The target is the cyanobacterial ATP-dependent Clp protease proteolytic subunit.

Target sequence: MYSFDRDRWTQKSRTIFLRQPIDDKAANESIAQLICLDLEDPETPIQLYINTESVSVQPLKTSVAAGLAIYDTMRSLRSEIHTICTGTADSIGSLLLAIGSPGNRLAQSHARIRLAQADEVTLTKGTAQEIESAARSVFRQRQVLYELYAQATGQSIERIAADTAKREYLSATEAQAYGLIDRIR

Starting binder sequence: GPAPGEERTIIVPRPGAPEDDPDNRIYDRVKPDPDGPDFIVELQMRDGATDEMLERFLARFLEYAAAQ

All structures and binding effects described here are computed rather than measured.

## Variant 1: D33A+D47Q

For the D33A+D47Q variant, the predicted strength of binding persists. Binder loop position 33 only grazes target K125 with either residue. Q47 gives up the aspartate's salt bridge with target R167 and backbone hydrogen bond to target D119, but also removes a negative charge near D119, so the effects may cancel. The starting design remains the running best.

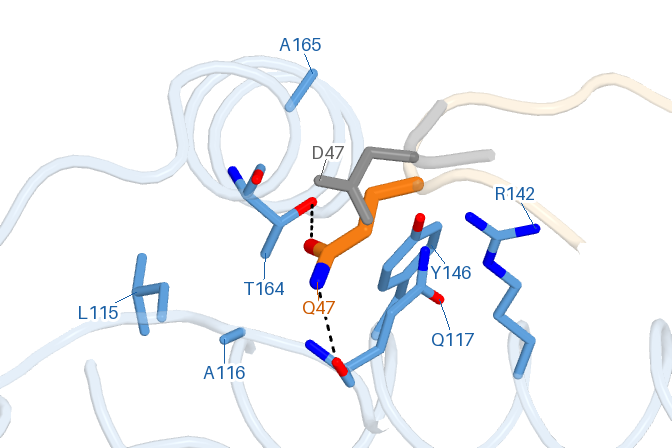
D47Q is shown with the old side chain in gray, the new one in orange and target residues, including R142, Y146, T164 and A165, in blue. Each close-up shows one of several predicted models, with close polar atoms joined by dashes; some don't hold up in repeat predictions, and the text doesn't count them.

## Variant 2: F39D

All told, the F39D variant is predicted to bind far more weakly, and it is dropped. F39, on the binder's third strand, forms a backbone hydrogen bond with target G126 and rests against target A128. The variant cannot be placed reliably, but a small, charged side chain plausibly removes nonpolar packing that supports this backbone pairing.

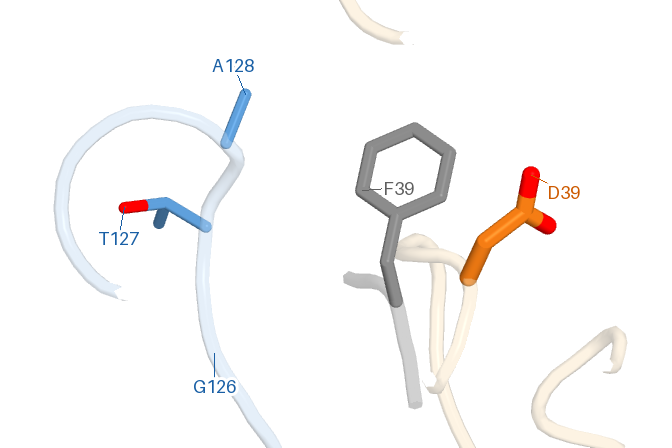
F39D is laid onto the earlier design's pose beside target G126, T127 and A128.

## Variant 3: L43H

When L43H is introduced, the modelled complex is about as tight as before. On the binder's third strand, L43 pairs with the backbone of target T122 and contacts target A135, whereas histidine only brushes target V121, T122 and L123. The contacts do not explain why this loss is tolerated. L43 is retained.

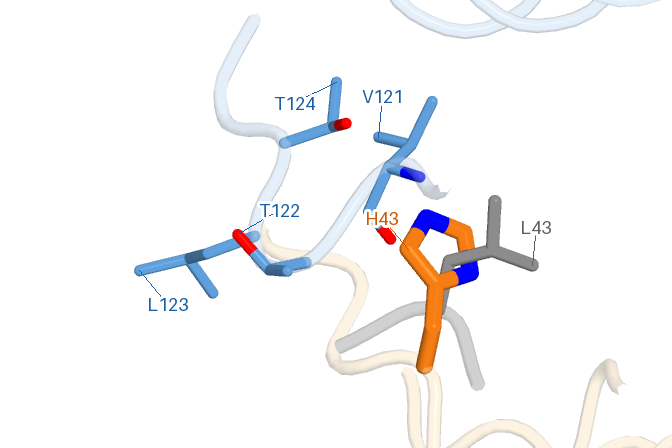
L43H is shown near target V121 to T124, with the old binder laid onto the new pose.

## Variant 4: F61D

For the F61D variant, the computed strength of binding shrinks sharply. F61, on the binder's helix, lies against target A128 and I131. No dependable structure emerges with aspartate, whose charge is probably ill suited to this nonpolar patch. The mutation is discarded.

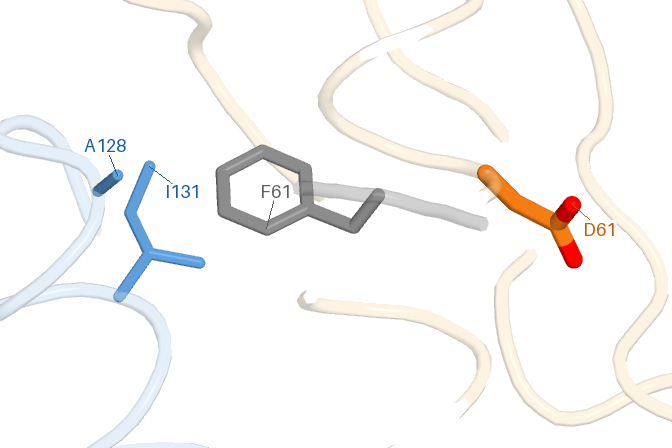
F61D is shown with target A128 and I131.

## Variant 5: D33S+L54Y

All told, the D33S+L54Y variant is expected to bind more weakly, and neither mutation is kept. Binder L54 sits against A135, R136 and F139 on a target helix, while binder D33 scarcely reaches target K125. Crowding by the larger tyrosine is a plausible cause, but the variant's placement is uncertain and neither mutation is tested alone.

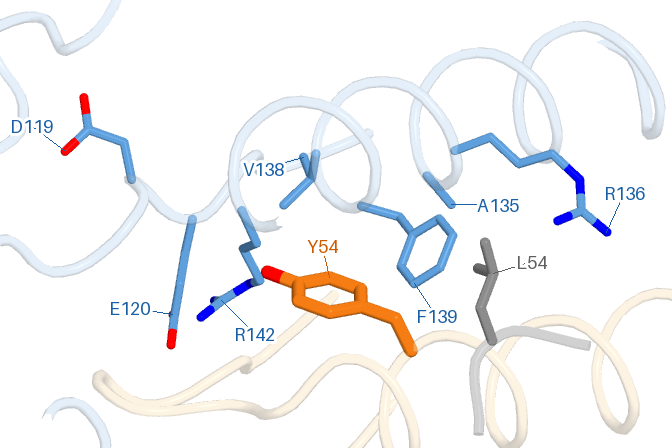
L54Y is shown among target residues including A135, R136, V138 and F139.

## Variant 6: D38L

When D38L is introduced, predicted affinity is essentially unchanged. In the binder loop before the third strand, D38 contacts target T127, and leucine extends this contact to target K125 and G126. That loop is largely polar and may offer little reward for a hydrophobic side chain. The starting design remains the running best.

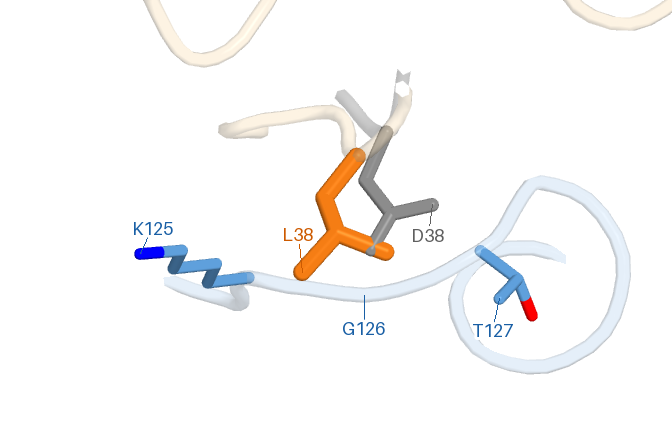
D38L is shown beside target K125, G126 and T127.

## Variant 7: F61Y

For the F61Y variant, the modelled strength of binding falls steeply, and the mutation is dropped. Tyrosine adds only a hydroxyl to the binder ring that covers target A128 and I131, yet the binding geometry becomes uncertain. The site may lack either room or a hydrogen-bond partner for that group.

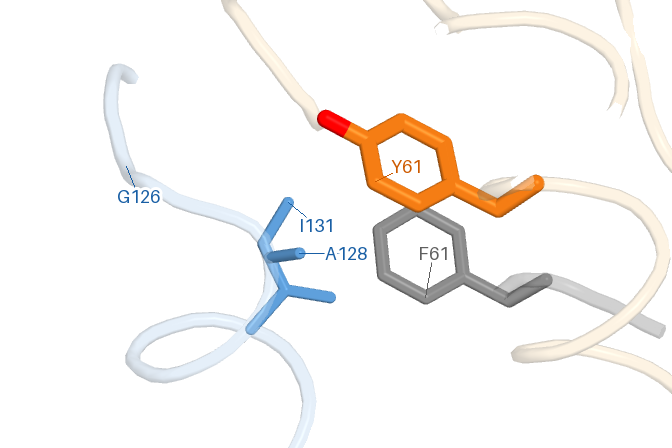
F61Y is shown with target G126, A128 and I131.

## Variant 8: D47P

All told, the D47P variant is predicted to bind more strongly, and it becomes the running best. Proline rests on target A165, replacing the aspartate's contacts with target D119, T164 and R167. Relief of repulsion from D119 is unlikely to be the whole explanation, because D33A+D47Q removes the same charge without benefit. Proline also restricts the backbone and may hold the binder loop in a shape that suits the target.

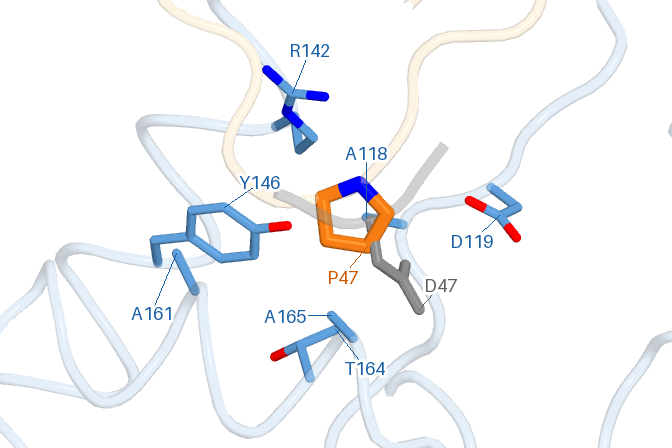
D47P is shown among target residues including D119, Y146, T164 and A165.

## Variant 9: G48L+L62R

When G48L+L62R is introduced, the computed complex is tighter, and both mutations join D47P in the running best. Binder G48 only skims target Y146, whereas L48 packs against target A161. On the binder's helix, L62 makes marginal contact with target A128 and E132, whereas R62 forms a salt bridge with E132, although it also approaches the positive target R136. The nonpolar contact, the charge pair or both could account for the gain.

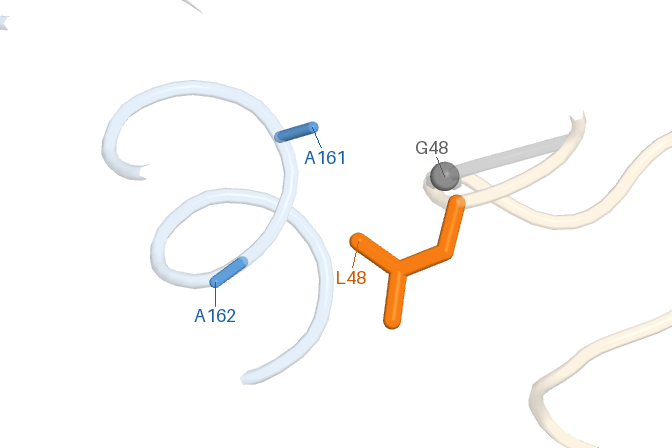
G48L is shown beside target A161 and A162.

## Variant 10: D51R

For the D51R variant, the expected strength of binding holds steady. Either residue at this binder helix position leans on target F139. Arginine brings a positive charge near target R136, perhaps offsetting a contact gained between binder M45 and target V138. D51 is retained.

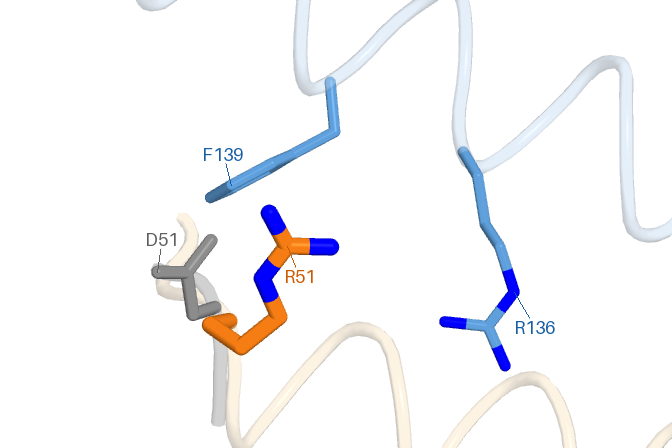
D51R is shown with target R136 and F139.

## Variant 11: I40F

All told, the I40F variant is predicted to bind much like the running best, and it is not adopted. Binder I40, on the third strand, lies at the edge of contact with target T124 and K125. Phenylalanine packs against K125, but contact with a flexible lysine may be worth little.

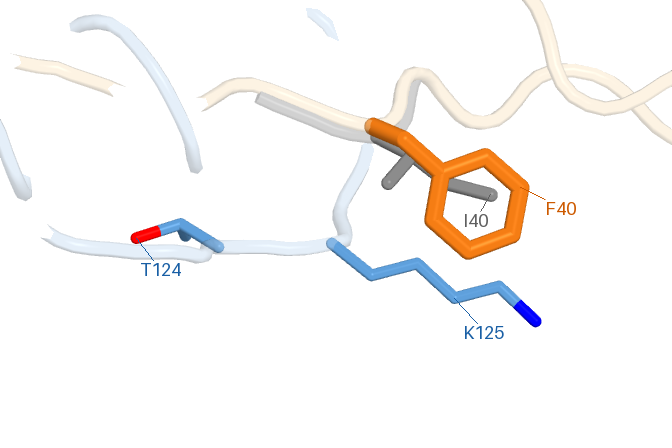
I40F is shown beside target T124 and K125.

## Variant 12: P47D+F61I

When P47D+F61I is introduced, the modelled complex is far weaker, and both mutations are discarded. Binder P47 contacts target D119 and A165 and makes a backbone hydrogen bond to target Y146. The restored aspartate holds no consistent contact, and neighbouring binder R46 loses its hydrogen bond to target R142. Binder I61 still meets target A128 and I131, though perhaps less snugly than the flat ring. Reversing the favorable D47P probably contributes, but the two effects cannot be separated here.

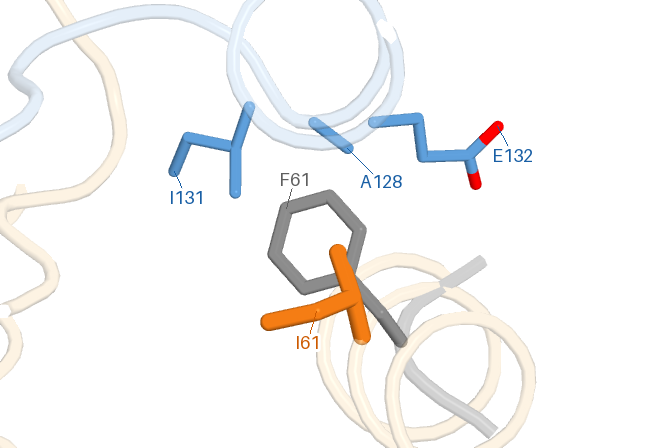
F61I is shown with target A128, I131 and E132.

## Variant 13: R46G

For the R46G variant, the predicted strength of binding grows, and the mutation enters the running best. Binder R46 forms a salt bridge with target D119 but lies near the like-charged target R167. Glycine loses both interactions and keeps the backbone hydrogen bond to target R142. Binder F39 and M45 also gain packing against target I131 and V138, respectively. Removing bulk and repulsion may let the loop and adjoining strand settle closer, outweighing the lost salt bridge.

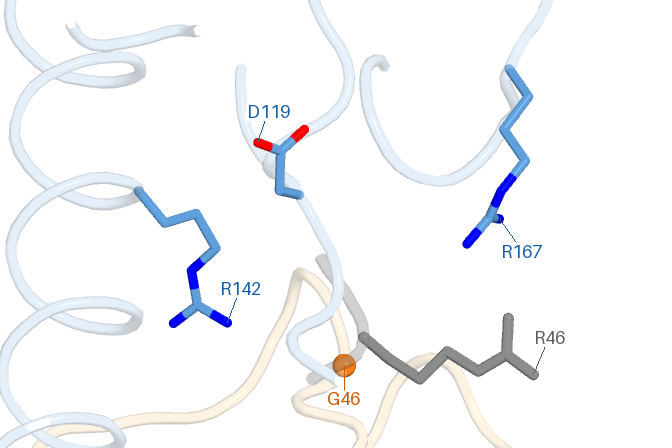
R46G is shown with target D119, R142 and R167.

## Variant 14: I40F

All told, I40F in the design now carrying G46 leaves computed affinity about the same. Phenylalanine again replaces glancing contact with target T124 and K125 by packing on K125, which supports the inference that extra bulk here adds little. I40 is retained.

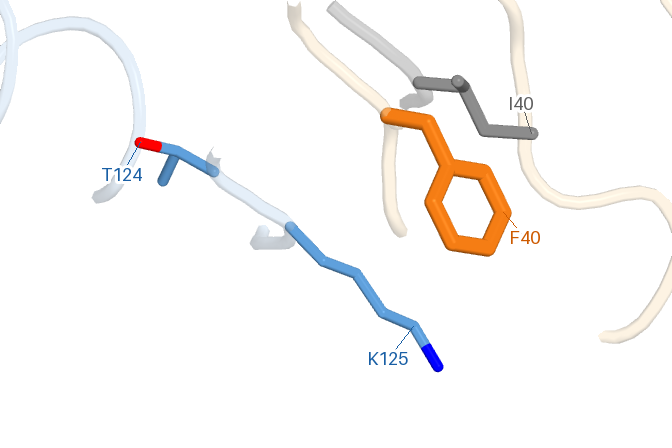
I40F is shown next to target T124 and K125.

## Variant 15: V41Y

When V41Y is introduced, the complex is predicted to be about equally tight. Binder V41 contacts target I131. Tyrosine keeps that contact, reaches target V121, T124 and K125, and pairs with the T124 backbone, while binder L43 gains a backbone hydrogen bond with target V121. These added contacts do not explain the unchanged outcome. V41 is retained.

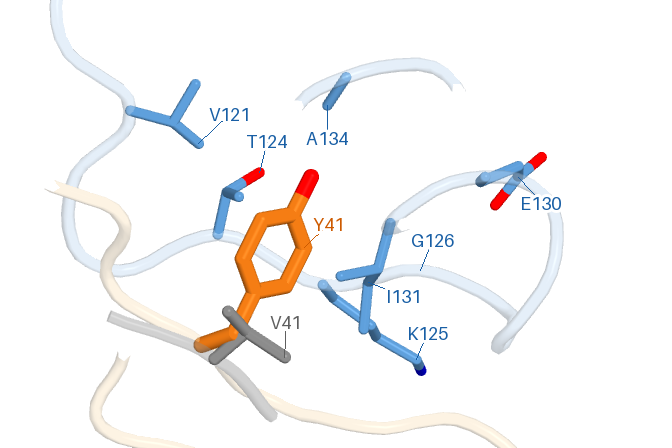
V41Y is shown among target residues including V121, T124, K125 and I131.

## Resulting design

The best design overall carries R46G+D47P+G48L+L62R and is predicted to bind far more strongly than the starting design, with a confidently modelled interface.

Final binder sequence: GPAPGEERTIIVPRPGAPEDDPDNRIYDRVKPDPDGPDFIVELQMGPLATDEMLERFLARFREYAAAQ

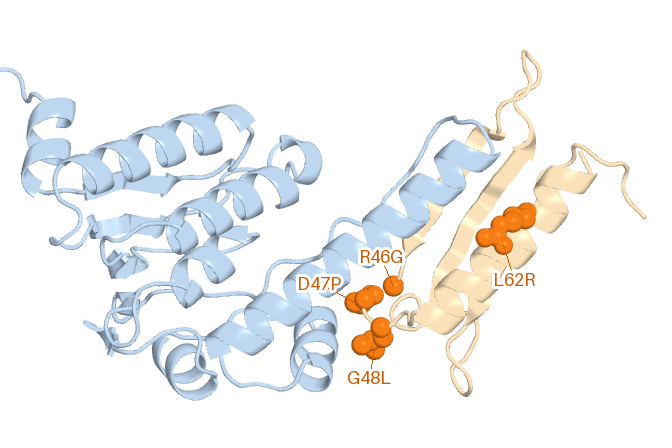
The whole final complex is shown with the target in pale blue, the binder in pale orange and side chains that differ from the start as orange spheres.

The predictions favor a nonpolar core laid along the target helix from A128 to F139. Phenylalanines at binder positions 39 and 61 cover target A128 and I131, and the F39 backbone pairs with target G126. Binder V41, L43, M45, L54 and L58 extend this surface, although histidine at 43 and tyrosine at 41 are tolerated. Alongside it, binder E55 and R62 complement the charges of target R136 and E132.

In the binder loop, the predictions favor glycine at 46 and proline at 47 over the original charged residues, with backbone hydrogen bonds to target R142 and Y146. Leucine at 48 and arginine at 62 are supported only as a pair. Added hydrophobic bulk at binder positions 38 and 40, or charge reversal at 51, brings no predicted gain. The computed results argue most clearly against aspartate at 39 and aspartate or tyrosine at 61, and more tentatively against tyrosine at 54 and isoleucine at 61, each of which is tested only alongside another mutation.